# Mutating a minibinder against a Marinomonas fungiae HIT family hydrolase

The binder covered a largely helical surface on a diadenosine tetraphosphate (Ap4A) hydrolase, or related HIT family hydrolase, from Marinomonas fungiae. This surface mixed acidic and polar side chains with a lysine and hydrophobic patches. All structures and binding outcomes were computed, and no affinity was measured.

Target: MFELDAVLERDSVWVGDFPLCQLRLINNRKAPWFILVPKCEEVEEIHHLDQEERVQLMAESCLVAETMQDIFSPDKLNVAAIGNKVRQLHLHHVARFESDECWPEPVWGKMTQEVYSEEELASILQKVTGLLADDLVTAYK

Starting design (81 residues): MSEERAALYARYGDAVKLLFDSEDEYIRYLRRIGFSREEAEEMAADFVANDGDLTEEDYALIREFLREYRALRRRERRRRR

Predicted complex (target, then binder):
């Protein structure tokens, strides 16, 4: 039975489910930052997924990236799996701006947290799920 | 900006504008899809942020635009290779 890591649940907000992954928003208003968590037991690394799952992961990742580009128009996207603290596989997607707190450095270990207000969260979640309506199996609100 | 991209935006631009919460965000988007600074600033001169939720009809139009825009960009890239 798949179970989301408690730290991921604490530090992010559910956006919706793709066929393979949960899509979640990291609760930090300083940078639009999403993770994909494959709904698979005991998966810690991408190569633990089988070949069809790896292809599906990349397809879902590209949908997230496209949506982030459409909404946020970032200067760059950073995409990475960083599992030193939370071992459950989660693929980060971070919208980066030359004006953000850490540019040009990666955000991991550098960017401090500032949580979204309820209004900010609702706005982002509605836009992302609205743009992904044909792709998400279930979605926020 | 290509005439094809400009024509596509003309059909959908009223809906696409609704995605953005500020004039600066809208201008940034317009420039990313190919409008000049002057064009983007003129198009955004009367921008008012939407303070209500977008409708499903609004999102359907936006998704249609984004799908067609990506298809157009892929054709443009193939012509340059």
């Amino acid at each position: 039975m798949f179970e989301l890591d408690a730290v991921l649940e604490r530090d992010s907000v559910w956006v919706g489910d793709f066929p393979l992954c949960q899509l979640r928003l990291i609760n930090n208003r300083k940078a639009p930052w999403f993770i994909l968590v494959p709904k698979c037991e005991e998966v810690e690394e991408i190569h633990h997924l089988d070949q069809e799952e790896r292809v599906q992961l990349m397809a879902e990742s590209c949908l997230v990236a496209e949506t982030m580009q459409d909404i946020f128009s970032p200067d760059k996207l950073n995409v990475a799996a960083i599992g030193n603290k939370v071992r459950q596989l989660h693929l980060h997607h971070v919208a980066r701006f030359e004006s953000d707190e850490c540019w040009p450095e990666p955000v991991w270990g550098k960017m401090t947290q500032e949580v979204y207000s309820e209004e900010e969260l609702a706005s982002i979640l509605q836009k992302v799920t609205g743009l992904l309506a044909d792709d998400l199996v279930t979605a926020y609100k | 900006m290509s005439e094809e991209r400009a024509a596509l935006y003309a059909r959908y631009g009223d809906a696409v504008k609704l995605l953005f919460d500020s004039e600066d965000e809208y201008i940034r988007y317009l420039r990313r899809i190919g409008f000049s600074r002057e064009e983007a600033e003129e198009m955004a001169a009367d921008f008012v942020a939407n303070d209500g939720d977008l409708t499903e009809e609004d999102y359907a139009l936006i998704r249609e635009f984004l799908r067609e825009y990506r298809a157009l960009r892929r054709r443009e890239r193939r012509r340059r290779r």

The binder began with its second helix near target Q69, S73 and D75, and its fourth spanning target E66, D70 and Q126 to D134. Mutations refer to the binder, and each mutant was made from and compared with the best design so far.

## R28E+R63F

R28E+R63F ranked far lower. Binder R28, in helix 2, had formed a salt bridge with target D75, and R63, in helix 4, with target D134. The mutant could not be placed reliably, plausibly because both positive charges were gone and glutamate would repel D75.

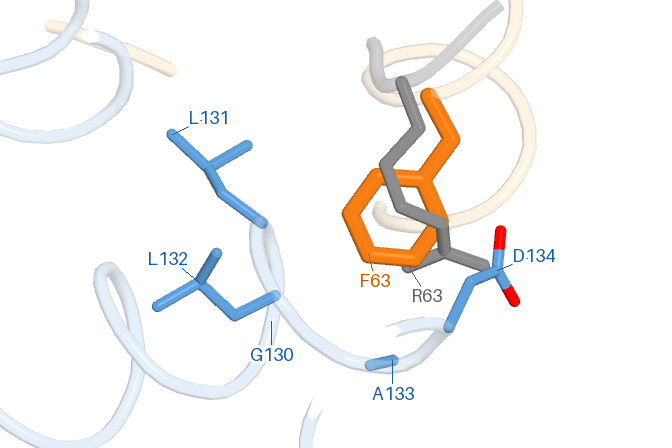
R63F overlaid on the earlier pose near target G130, L131 and D134, with the old side chain gray, the new orange and target residues blue. Dashes in these pictures mark polar contacts in a single prediction; the text goes by what most predictions agree on, which may be fewer bonds.

## R32H+Y59W+Y69K

Predicted affinity was lower for R32H+Y59W+Y69K. In helix 2, H32 lost the arginine's contacts with target Q69. In helix 4, W59 reached target L131 but gave up a hydrogen bond to the target Q126 backbone, while K69 gained a salt bridge with target D70.

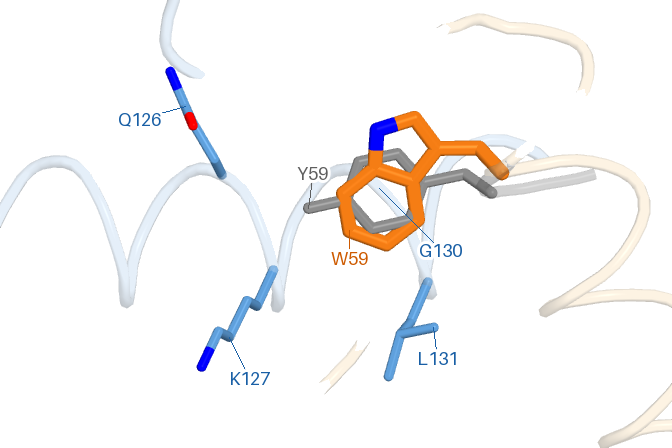
Y59W beside target Q126, K127, G130 and L131.

## R32H+Y59W+L72I

R32H+Y59W+L72I ranked about level with the starting design. Binder W59 packed as in the previous mutant, H32 hydrogen-bonded to target Q69, and position 72 made no lasting target contact. The comparison suggested that Y69K had been costly despite its salt bridge.

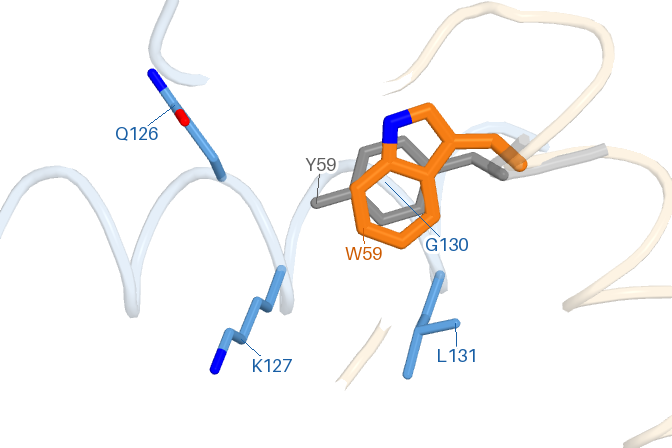
Y59W against target Q126, K127, G130 and L131.

## L19W+F20I+I62Y

L19W+F20I+I62Y was much less likely to bind, by the model, and its placement was uncertain. Binder L19, in helix 1, had made a backbone hydrogen bond to target K127, neighboring F20 had grazed target I71, and I62 had rested on target L131. Larger rings at 19 and 62 may have crowded this patch.

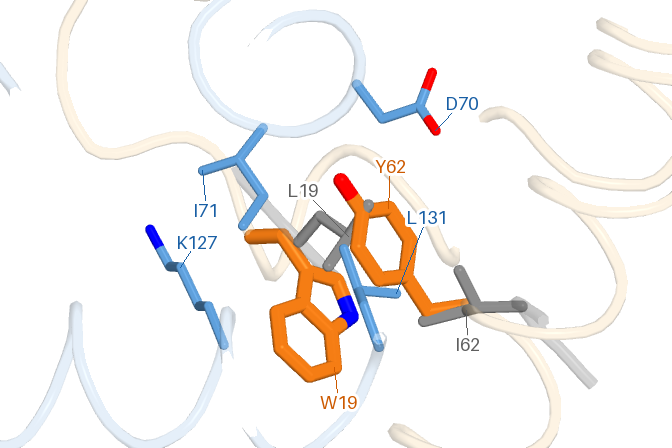
L19W and I62Y with target D70, I71, K127 and L131.

## R28M+Y29H+R63T

R28M+Y29H+R63T was predicted to bind far more weakly, in a different pose. Binder M28 lost steady target contact, while H29 only brushed target S73 and T63 target G130. Uncharged side chains could not replace the salt bridges to target D75 and D134, a likely cause.

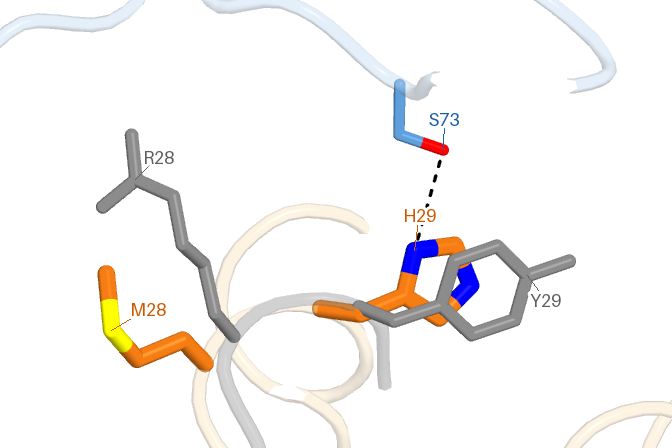
R28M and Y29H near target S73, with the old binder overlaid on the new pose.

## F20Q+L66A

F20Q+L66A ranked far lower, with no dependable binding geometry. Binder L66, in helix 4, had packed against target D70 and L131. Shrinking it while making F20 polar probably stripped hydrophobic bulk from the interface or the binder's core.

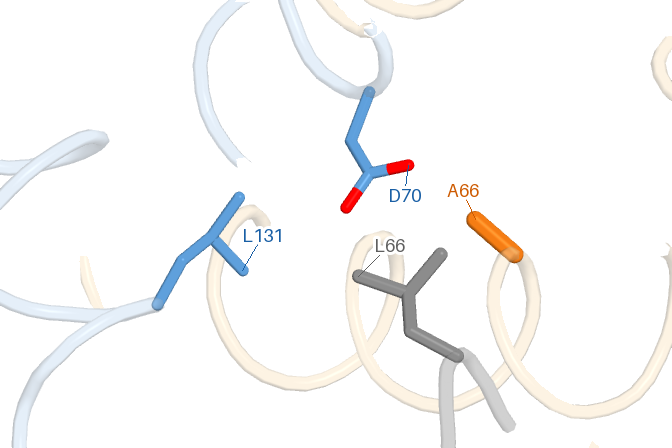
L66A overlaid on the earlier pose beside target D70 and L131.

## Y29F+R32H

Y29F+R32H was predicted to be harmless, leaving the rank essentially unchanged. Binder F29 skimmed target D70 and S73 as tyrosine had. H32 packed on target Q69 without the arginine's hydrogen bonds, which therefore seemed dispensable.

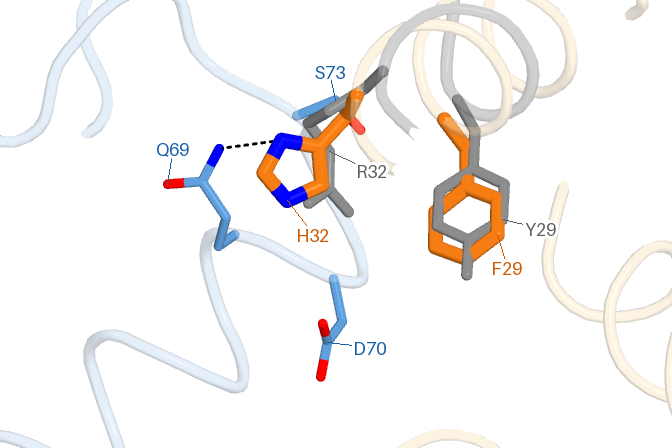
R32H and Y29F beside target Q69, D70 and S73.

## R63Y+L66W

Predicted affinity was much lower for R63Y+L66W. Binder W66 extended its packing to target I71 and K127, and Y63 hydrogen-bonded to the target Q126 backbone, but the salt bridge to target D134 disappeared. Extra packing apparently did not compensate, or tryptophan was too bulky.

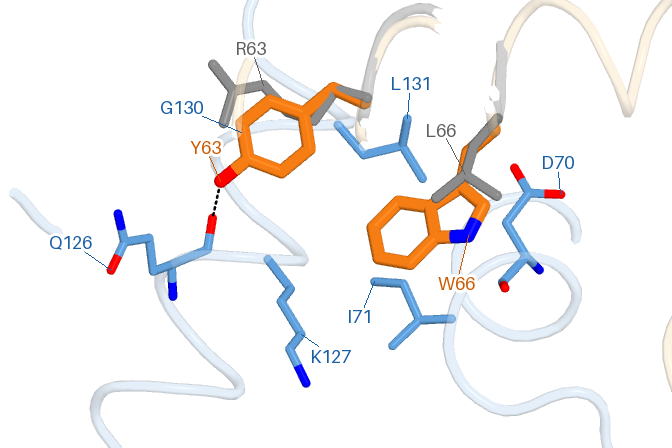
R63Y and L66W near target D70, I71, Q126, K127, G130 and L131, with the old binder overlaid on the new pose.

## R32H+N50L+L66F

R32H+N50L+L66F ranked higher and became the best design so far. Binder H32 packed on target Q69 and S73, loop position 50 stayed out of steady contact, and F66 kept target D70 but lost L131. These contacts did not explain the gain, and no single mutation could be credited.

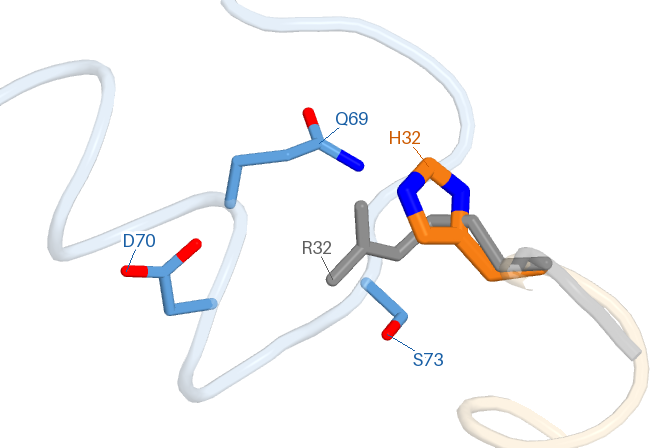
R32H beside target Q69, D70 and S73.

## Y59R+R63Y

Y59R+R63Y was predicted to be very harmful. Binder R59 lost the tyrosine's hydrogen bond to target Q126 and its packing on K127 and G130. Y63 still touched target L131 but no longer bonded to G130 or D134. A new salt bridge from binder R74 to target E66 seemed a poor substitute.

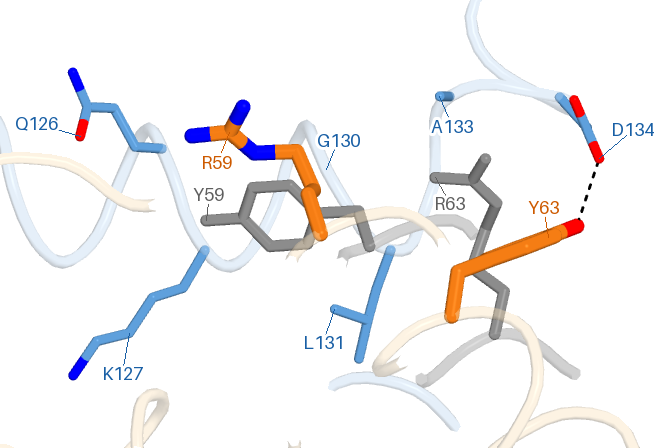
R63Y and Y59R near target Q126, K127, G130, L131 and D134.

## F20L+R63K+R70Y

The model rated F20L+R63K+R70Y far less likely to bind. Binder K63 kept the salt bridge to target D134 but lost the hydrogen bond to the G130 backbone. Y70, in helix 4, traded salt bridges with target E66 and D70 for a hydrogen bond to D70, and L20 only grazed target I71. Losing charge against this acidic patch was one plausible cause.

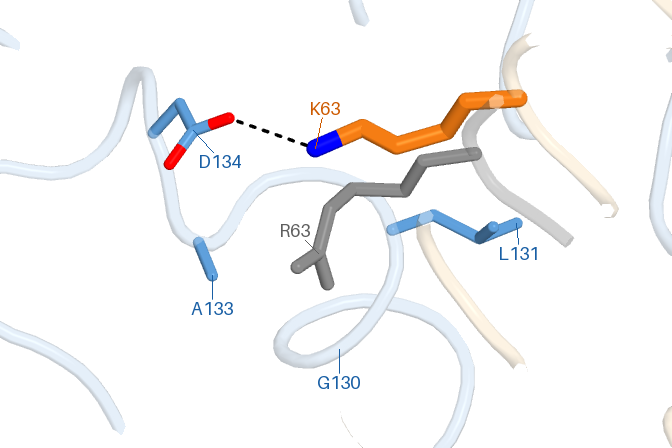
R63K beside target G130, L131 and D134.

## Y29Q+F66L

Y29Q+F66L ranked far lower. Binder Q29 gained a hydrogen bond to target S73, and L66 regained packing on target L131, so the contacts offered no explanation. Since leucine had served in the starting design, suspicion fell on losing the ring at 29, which may have supported the binder's fold.

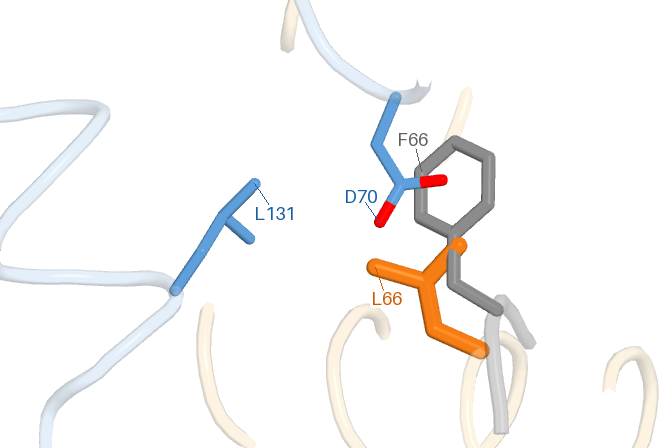
F66L beside target D70 and L131.

## R28Y+H32L+R70N

R28Y+H32L+R70N was predicted to bind much more weakly. Binder Y28 lost the contacts with target S73, D75 and F97, L32 touched only target S73, and N70 merely brushed target D70. Leaving target E66, D70 and D75 without their arginine partners probably drove the drop.

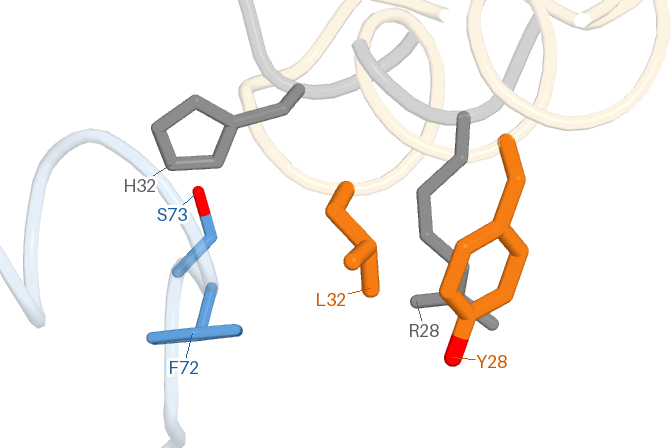
R28Y and H32L near target F72 and S73, with the old binder overlaid on the new pose.

## Y29F+D53E

Predicted affinity was higher for Y29F+D53E, which became the best design so far. Binder loop residue D53 had scarcely reached target Q126, whereas the longer glutamate packed on it and formed a hydrogen bond. F29 remained in light contact, making D53E the likelier contributor, although it was never tested alone.

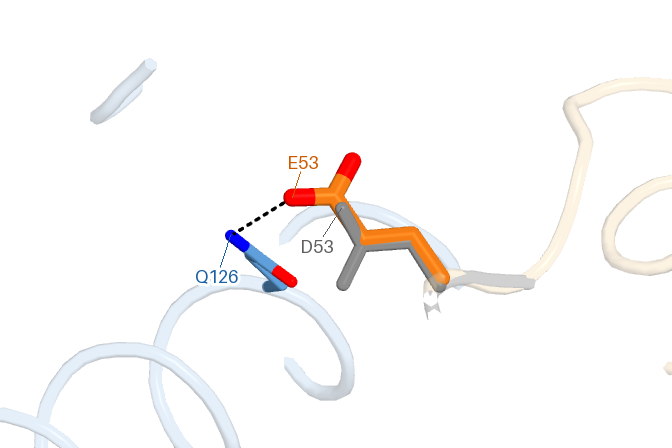
D53E beside target Q126.

## L19D+F29L

L19D+F29L ranked far lower. Binder D19 kept the backbone hydrogen bond to target K127 but lost leucine's packing on I71 and K127, while L29 made the same light contacts as phenylalanine. A carboxylate probably suited this greasy spot poorly, and losing the ring at 29 may also have mattered.

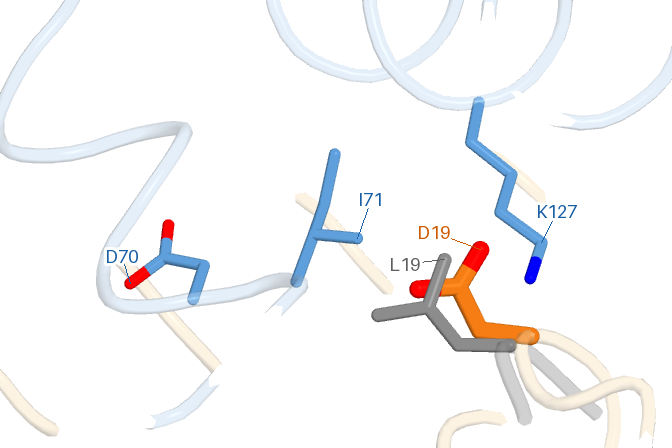
L19D beside target D70, I71 and K127.

## F29L+R63E+F66Y

F29L+R63E+F66Y was predicted to be strongly harmful. Binder E63 put a negative charge near target D134, probably turning attraction into repulsion. Y66 added a hydrogen bond to the target D70 backbone, but L29 only grazed target S73, and binder H32 and I62 lost their contacts.

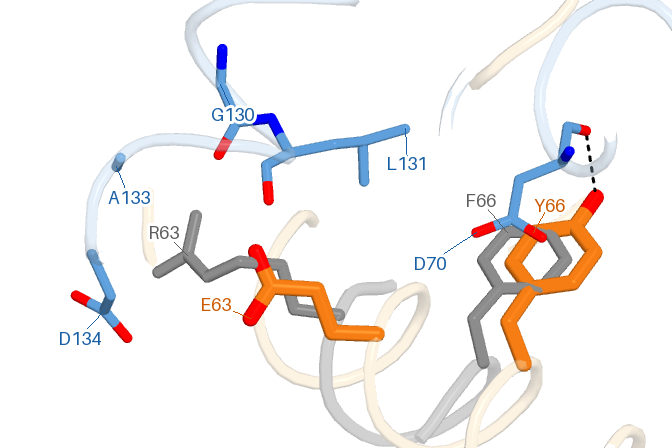
R63E and F66Y near target D70, G130, L131 and D134.

## The final design

The best design overall carried Y29F+R32H+N50L+D53E+L66F. It ranked higher than the starting design, and its interface was predicted with confidence.

Final design: MSEERAALYARYGDAVKLLFDSEDEYIRFLRHIGFSREEAEEMAADFVALDGELTEEDYALIREFFREYRALRRRERRRRR

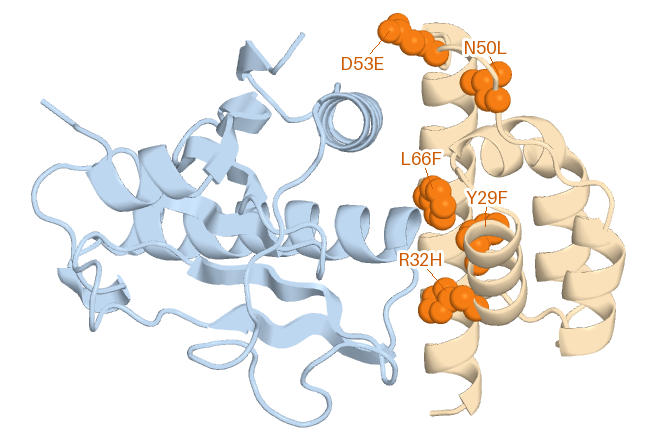
The final complex, with the target pale blue, the binder pale orange and side chains that differ from the start as orange spheres.

## What the predictions favor

The predictions favor arginines facing the target's acidic residues: binder R28 at D75, R63 at D134 and R70 at E66 and D70. R28 and R63 also hydrogen-bond to the target backbone. Every mutant that replaced one of these ranked far lower, though each carried more than one mutation.

Between them, the model prefers moderate hydrophobic bulk: binder L19 on target I71 and K127, I62 on target L131, and phenylalanine or leucine at 66 on target D70. It also favors tyrosine, or possibly tryptophan, at binder 59 over target K127 and G130, and glutamate at 53 to reach target Q126. Histidine or arginine fits at binder 32, and phenylalanine or tyrosine appears important at 29 despite little target contact.

The changes to avoid, on these predictions, are acids facing target D75 or D134, polar or ill-sized residues at binder 19, 20, 62 and 66, and new contacts gained at the cost of the arginine salt bridges.